# Editing a minibinder against an FxDxF family PEP-CTERM protein

The target was an FxDxF family PEP-CTERM protein from Chitinibacteraceae.

Target sequence: MKLVQTLIASVVLSVAAVSAQAQVYSWGQHGPLESKSALVNGSFTDYFNFSLSATSNISGLLTSVTIPTFVSLESAAVTLYKGAVDNNGNVQAGSTSVGSFALGDLKAKSFSSLGSGSYFYKVSGVTNGSLGGSYTLSSSANVAPVPEPETYALMGLGLVGLLAARRRKAK

Starting minibinder: DDYYIKPSLYERNGVRAIEILLVREKDNEIVGVLKIFFIGKTIYVFLGKEADNKWTLFKFEIQ

In silico complex, binder last:
Amino acid sequence: MKLVQTLIASVVLSVAAVSAQAQVYSWGQHGPLESKSALVNGSFTDYFNFSLSATSNISGLLTSVTIPTFVSLESAAVTLYKGAVDNNGNVQAGSTSVGSFALGDLKAKSFSSLGSGSYFYKVSGVTNGSLGGSYTLSSSANVAPVPEPETYALMGLGLVGLLAARRRKAK
Amino acid sequence: DDYYIKPSLYERNGVRAIEILLVREKDNEIVGVLKIFFIGKTIYVFLGKEADNKWTLFKFEIQ
């Protein structure tokens, strides 16, 4: 009796420990635009650390697309915190919510006049695609403009990649 | 207005994906998003325009 209960409890704890693991990313000092795309599975929680060196306006955007059967988020949400999280997903005591936004349209959520210090986004949700789900978190800051690259060639890379994939027949 | 792009690439479990953000330089506003997924012999292309708040999907088969 006690041995079976101990084994069941060990299995349950192992499953819970696996499902509680998080990916922790660091952007360092926030630049003009930070972004990360991810393919996730099951229930997920990911963290994105950054710092602000001065009072800033921040705009956050969470996008996802659905490929029926294969890639889909059942749910997703983002919360911005003032505080920190370590590389093991442990949130620093005293971290406080600034605000949140959900998986939404192509319109960003703005956070005005955020003071200098440490911040993180928490992205959490559930996938229901057989290959998981996909999201992109983007965060822009009111900082000096980045010199413009020649962007037309890079947009063409997507089209060239598509054409190259078309020319690569089954081998 | 002047624009720049921010590309990203990732791959996991037989899914390859390319994302390209089109960003307005003056305020770092994302005005367009291109997401491309390669799954088996199928390519899924999503074009999102902030102005329309809509995604358009194109699907192609690789021969």

All structures here were computed rather than measured, as was every verdict on whether binding rose, fell or held steady.

## The binder's middle strands

Round 1 combined I5M, N28Q, F37M and I39M, and the result was expected to be a much weaker binder than the starting design, our first incumbent. On the binder's third strand, N28 had rested against target P32, while F37 and I39 covered a largely hydrophobic patch around target I67. Flexible methionines may have filled that patch poorly, but no reliable pose emerged to check this.

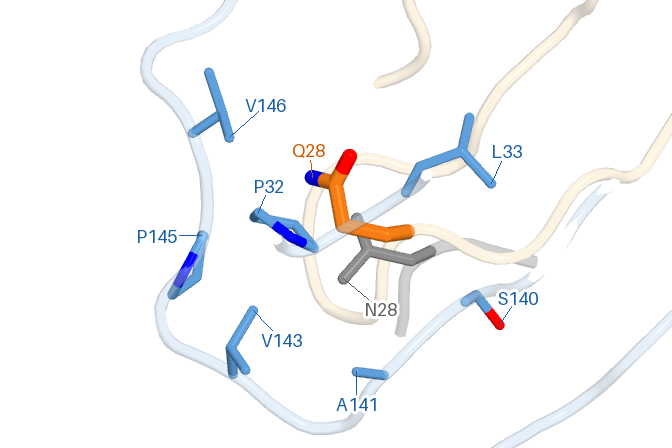
N28Q near target P32, L33 and S140, with the old side chain gray, the new one orange and target residues blue. These views use one predicted model apiece and draw its polar contacts as dashes; the discussion ignores those that don't recur across predictions.

In round 2, I20E, N28V, Y44L and K54E were predicted to destabilize the complex severely, and the binder could not be placed with confidence. Binder Y44 had leaned on target I67, whereas I20 and K54 had made little or no contact. Losing the aromatic ring could have mattered, as could putting a charge into strand 2.

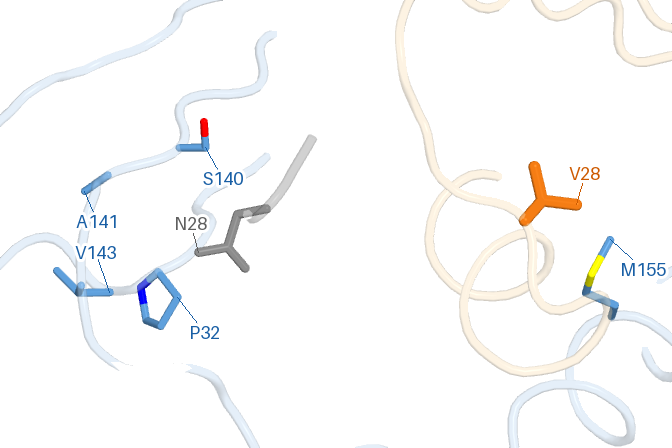
N28V, overlaid on the incumbent's pose, near target P32, S140 and A141.

Round 3 tried Y10F and F46Y, giving what was expected to be a far weaker binder. The pose shifted. Without its hydroxyl, binder position 10 lost its hydrogen bond to target S134, and its packing on A38 went too. Binder Y46 still covered target V65 and I67 and added a hydrogen bond to the T66 backbone, so a new bond did not guarantee a gain.

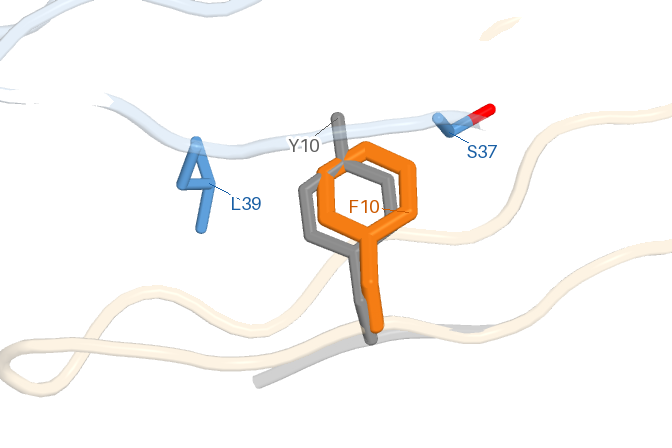
Y10F beside target S37 and L39.

Round 4 brought E19D, I30V, L34I and E50H, which together were predicted to stabilize the complex. In a shifted pose, the shorter binder D19 kept its hydrogen bonds to target S37 and T136, V30 still met target L61, and I34 stayed off the interface. Binder position 50 traded a salt bridge with target K107 for packing on L106 and a hydrogen bond to its backbone.

Elsewhere, binder K6 and E29 gained hydrogen bonds to target S35 and S140, while binder Y10 lost its bond to target S134, and binder K35 and W55 let go of target T63. No single edit could take the credit, and all four entered the new incumbent.

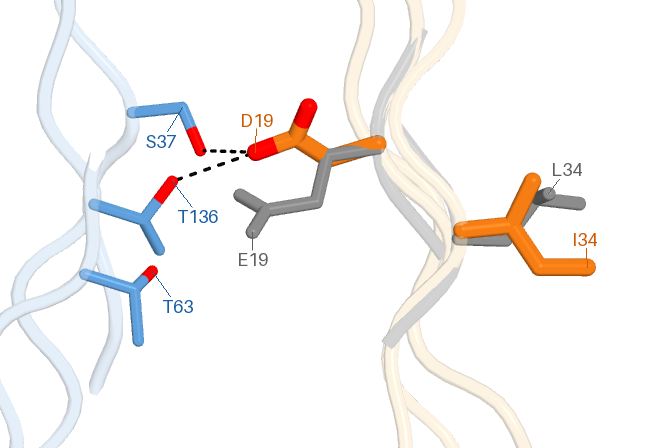
E19D and L34I with target S37, T63 and T136.

## The target's serines and threonines

With D19K, E29K, K35L and F37L, round 5 was expected to yield a much weaker binder. Binder D19, E29 and K35 had all hydrogen-bonded to target hydroxyls, on S37, S59, T136 and S140. Two charge reversals and a leucine plausibly disrupted that network, while F37L removed a ring from target V65 and I67. The model offered no trustworthy pose.

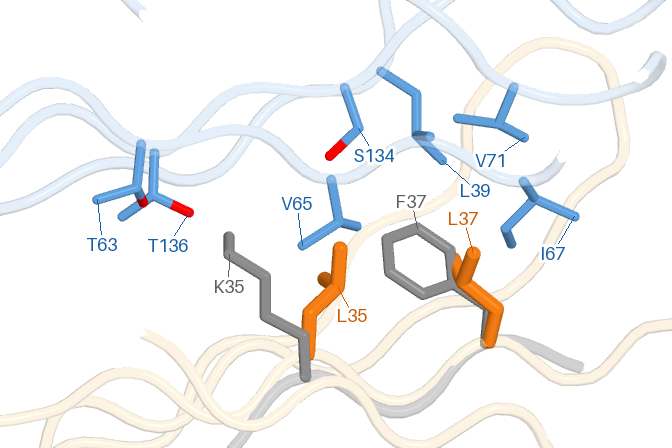
F37L and K35L, overlaid on the incumbent's pose, near target T63, V65, I67 and T136.

The round 6 edits, K6E, R12E, K26L and N28E, were predicted to destabilize the complex greatly. As the pose moved, binder position 6 lost its hydrogen bond to target S35, position 12 lost its bond to the target L39 backbone, and position 28 left target P32. Position 26 made no steady contact either way. Glutamate cannot normally donate hydrogen bonds as lysine and arginine do, which may explain part of the loss.

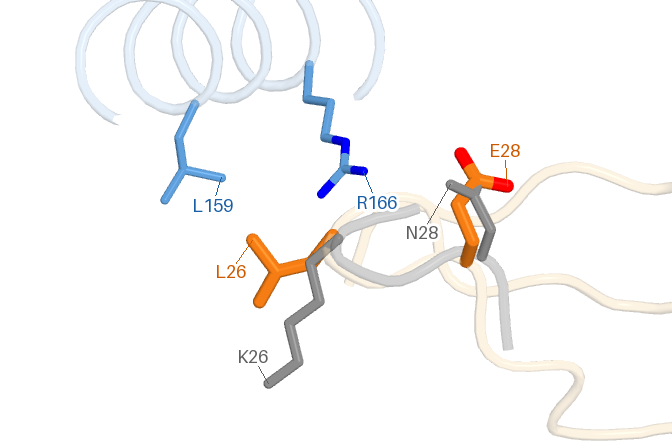
N28E and K26L with target L159 and R166.

Round 7 paired L21M with K49L, and a weaker binder was expected. Binder M21 now packed against target S35, which the leucine had only grazed, and position 49 stayed marginal to target L106. Binder K35 regained its hydrogen bond to target T63 while binder E29 lost its bond to target S140. These small exchanges did not clearly explain the decline.

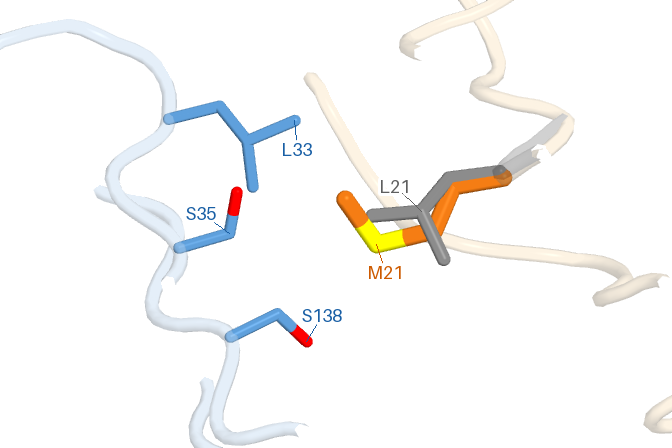
L21M near target L33, S35 and S138.

## Around the margins of the interface

In round 8, L22K and L47I were predicted to stabilize the complex. Neither binder position held a steady contact with the target, before or after. Even so, binder N28 gained hydrogen bonds to target S140 and N142, and binder H50 reached target L61. The effect was presumably indirect, perhaps through the way the binder's strands sat together. This variant became the incumbent.

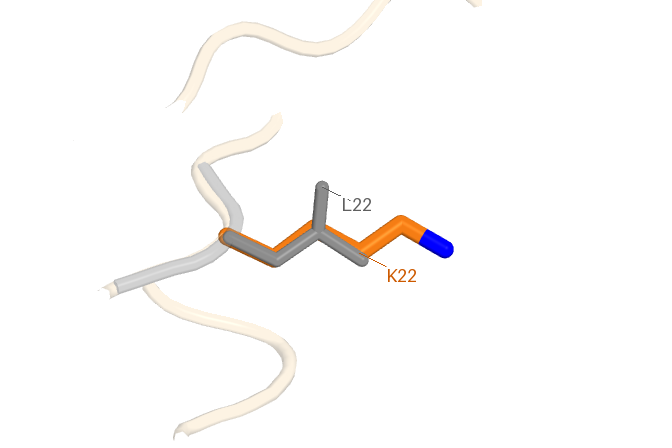
L22K, with no target residue close enough to be drawn.

Round 9 introduced E11Q and V33T, and the variant was expected to be a stronger binder. Binder position 11 shed its charge but still only brushed target L39, and position 33 gained a hydroxyl without engaging the target. Binder H50 lost its packing on target L61. The contacts did not account for the gain, and both edits were carried into the next incumbent.

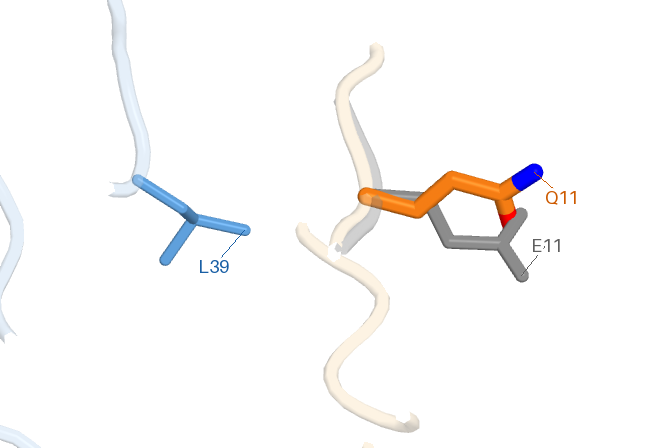
E11Q beside target L39.

For round 10, K6Q and H50Y, the prediction was a strongly destabilized complex. Binder Q6 still met target L33 and S35 but lost the hydrogen bond to the S35 backbone. Binder Y50 gave up the histidine's hold on target L106, and nearby binder N53 lost its bonds to target D105 and L106. Binder W55 gained target L61 but left V65. The larger ring may have unsettled this corner, though K6Q could have contributed.

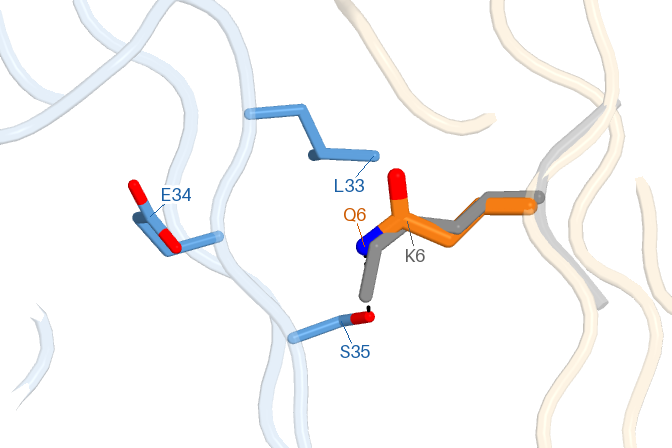
K6Q near target L33, E34 and S35.

## The patch at target V65 and I67

Round 11 made N28D, K35Q, F46W and K49N, and was expected to give a far weaker binder, with no dependable pose. Binder N28 had bonded to target N142, and binder K35 to target T136, while K49 was peripheral. On strand 4, binder F46 had lain over target V65 and I67, where tryptophan may have been too bulky.

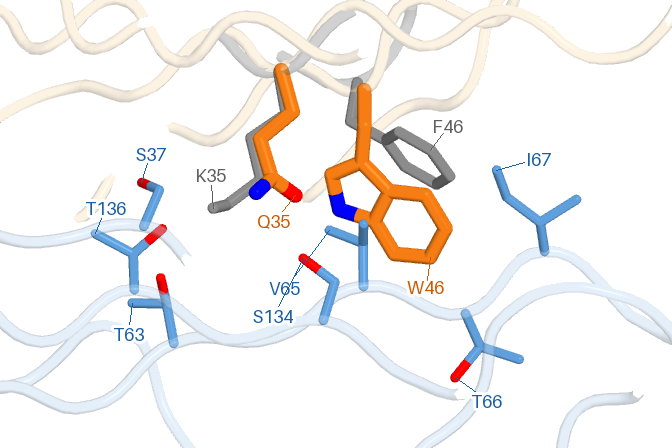
F46W and K35Q, overlaid on the incumbent's pose, near target V65, I67 and T136.

Together, V15E and F46I in round 12 were predicted to destabilize the complex sharply. Binder V15 had nestled against target L39 and L131, an unwelcoming place for a carboxylate, and isoleucine lacked the flat face of binder F46. With the pose uncertain, either edit could have been responsible.

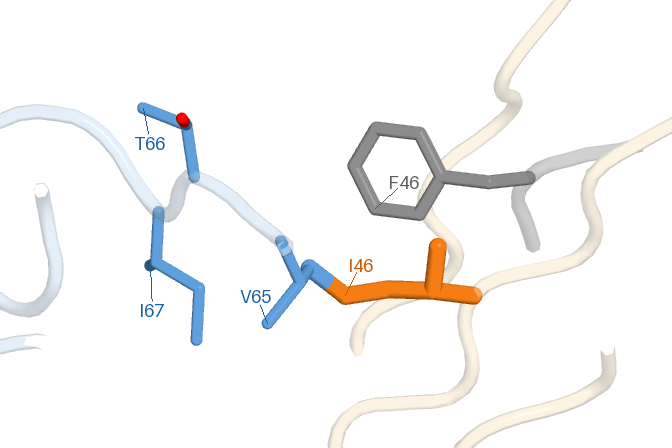
F46I beside target V65, T66 and I67.

Round 13 tested D27E with F46L, and the design was expected to be a much weaker binder. Binder position 27 kept its hydrogen bond to target N142, made through its own backbone. Binder L46 touched target V65 but no longer I67, and binder K6 lost a bond to target S35. Lost coverage of I67 seemed the likelier cause, although F46L was not tested alone.

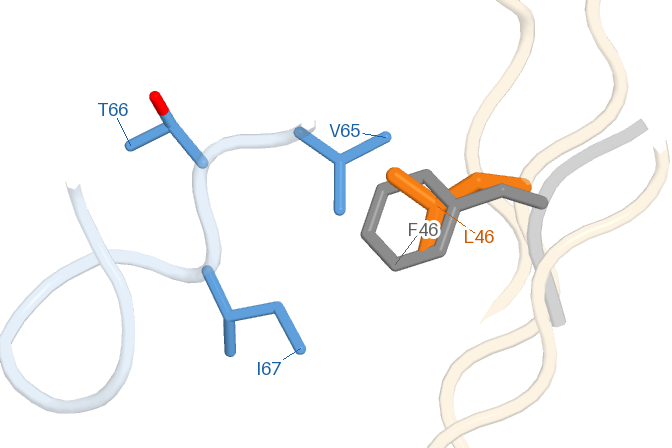
F46L beside target V65, T66 and I67.

A large destabilization was predicted in round 14 for K26R, F37Y, I39V and F46E, and the binder found no convincing placement. Its K26 had only skimmed target N142, but its F37, I39 and F46 had all converged on target I67. Adding a hydroxyl, trimming a side chain and introducing a charge probably spoiled that nonpolar cluster.

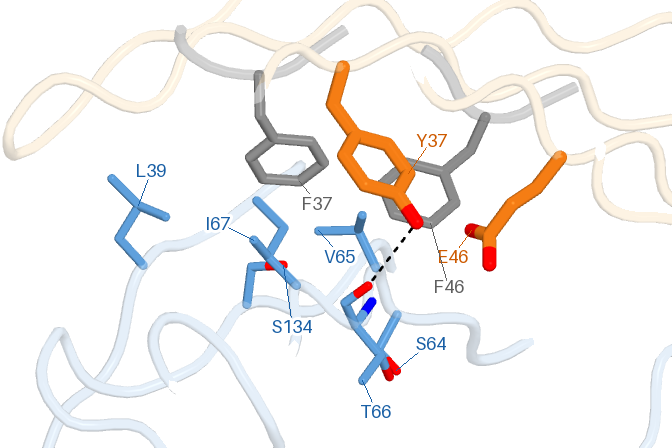
F37Y and F46E near target V65, I67 and S134.

Round 15 joined V15N to F46I, and again a far weaker binder was expected, without a credible pose. Neutral asparagine, in place of the valine facing target L39 and L131, did not rescue the pairing seen in round 12. Polarity at binder position 15 might have hurt both times, or the shared F46I might have been enough.

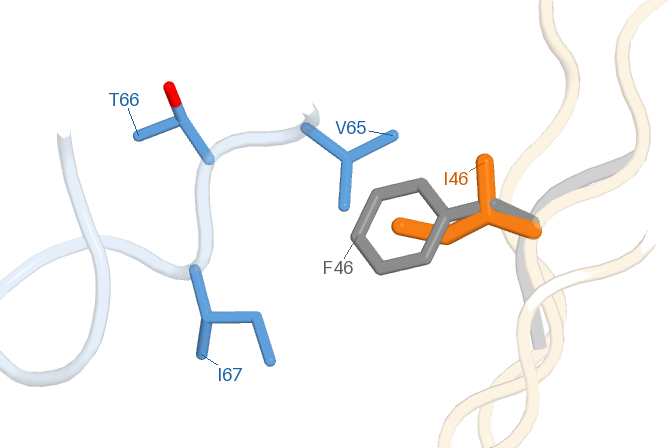
F46I, overlaid on the incumbent's pose, near target V65, T66 and I67.

## The target's L39 and its D105 loop

In round 16, R12I and F46Y were predicted to destabilize the complex markedly. Binder I12 still packed on target L39 but could not reproduce the arginine's hydrogen bond to its backbone. Binder Y46 again bonded to the target T66 backbone, and binder Y10, K35 and I39 gained contacts with target S134, T63 and F70, respectively. Those additions apparently could not offset the lost arginine, a cost of the tyrosine, or both.

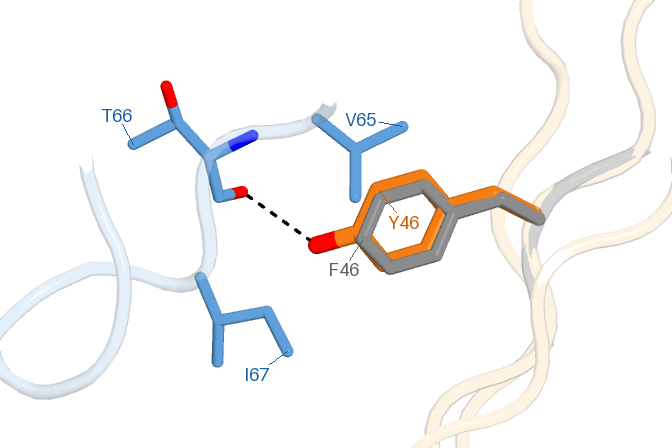
F46Y beside target V65, T66 and I67.

Round 17 gathered Y4W, R12K, N13Q and D19G into what was expected to be a much weaker binder. Its pose was unresolved. Binder Y4 and N13 had been on the fringe, but R12 had bonded to target L39, and D19 to target S37 and T136. Glycine removed the latter side chain entirely and may also have loosened strand 2.

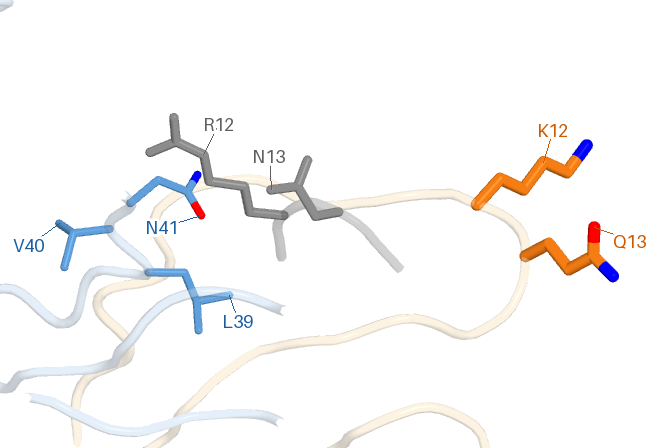
R12K and N13Q, overlaid on the incumbent's pose, near target L39, V40 and N41.

Y44K and N53D, in round 18, were predicted to destabilize the complex heavily, and no firm pose was found. Lysine replaced a binder ring that had covered target I67. Binder N53 had hydrogen-bonded to target D105 and the L106 backbone, so an aspartate there would lack the amide donor and might repel D105.

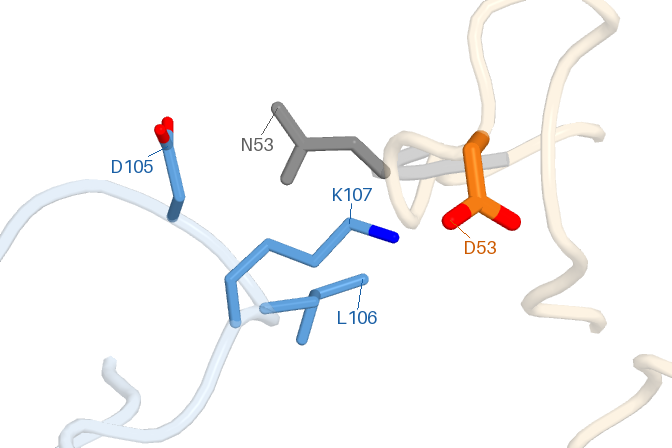
N53D, overlaid on the incumbent's pose, near target D105, L106 and K107.

## What the target asked of a binder

The best design overall came from round 9 and carried E11Q, E19D, L22K, I30V, V33T, L34I, L47I and E50H. It was expected to be a far stronger binder than the starting design, and its interface was modelled with confidence.

Final minibinder: DDYYIKPSLYQRNGVRAIDILKVREKDNEVVGTIKIFFIGKTIYVFIGKHADNKWTLFKFEIQ

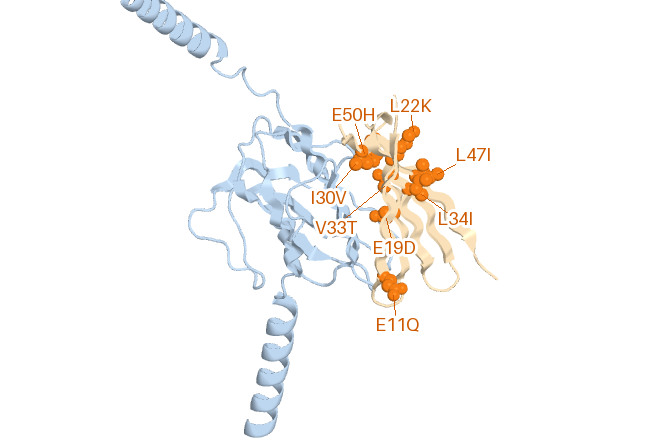
The whole final complex, with the target pale blue, the binder pale orange and side chains that differ from the start as orange spheres.

The predictions favored nonpolar cover for target V65, I67, L39 and L131, supplied by binder V15, F37, I39, Y44, F46 and W55, with Y10 also lying on target L39. Every variant that replaced binder F46 fared much worse, though each carried other edits.

Around that cover, they favored well-matched polar side chains: binder K6 for target S35, R12 for the target L39 backbone, D19 for target S37 and T136, and K35 for target T136. Binder N28 and E29 served target N142 and S59, while binder H50 and N53 held the target's loop at D105 and L106.

The models argued against charges on the hydrophobic patches, smaller replacements for the aromatic rings, and acids in place of hydrogen-bond donors. The predicted gains came from combinations that largely preserved these anchors, often by editing positions with little direct contact.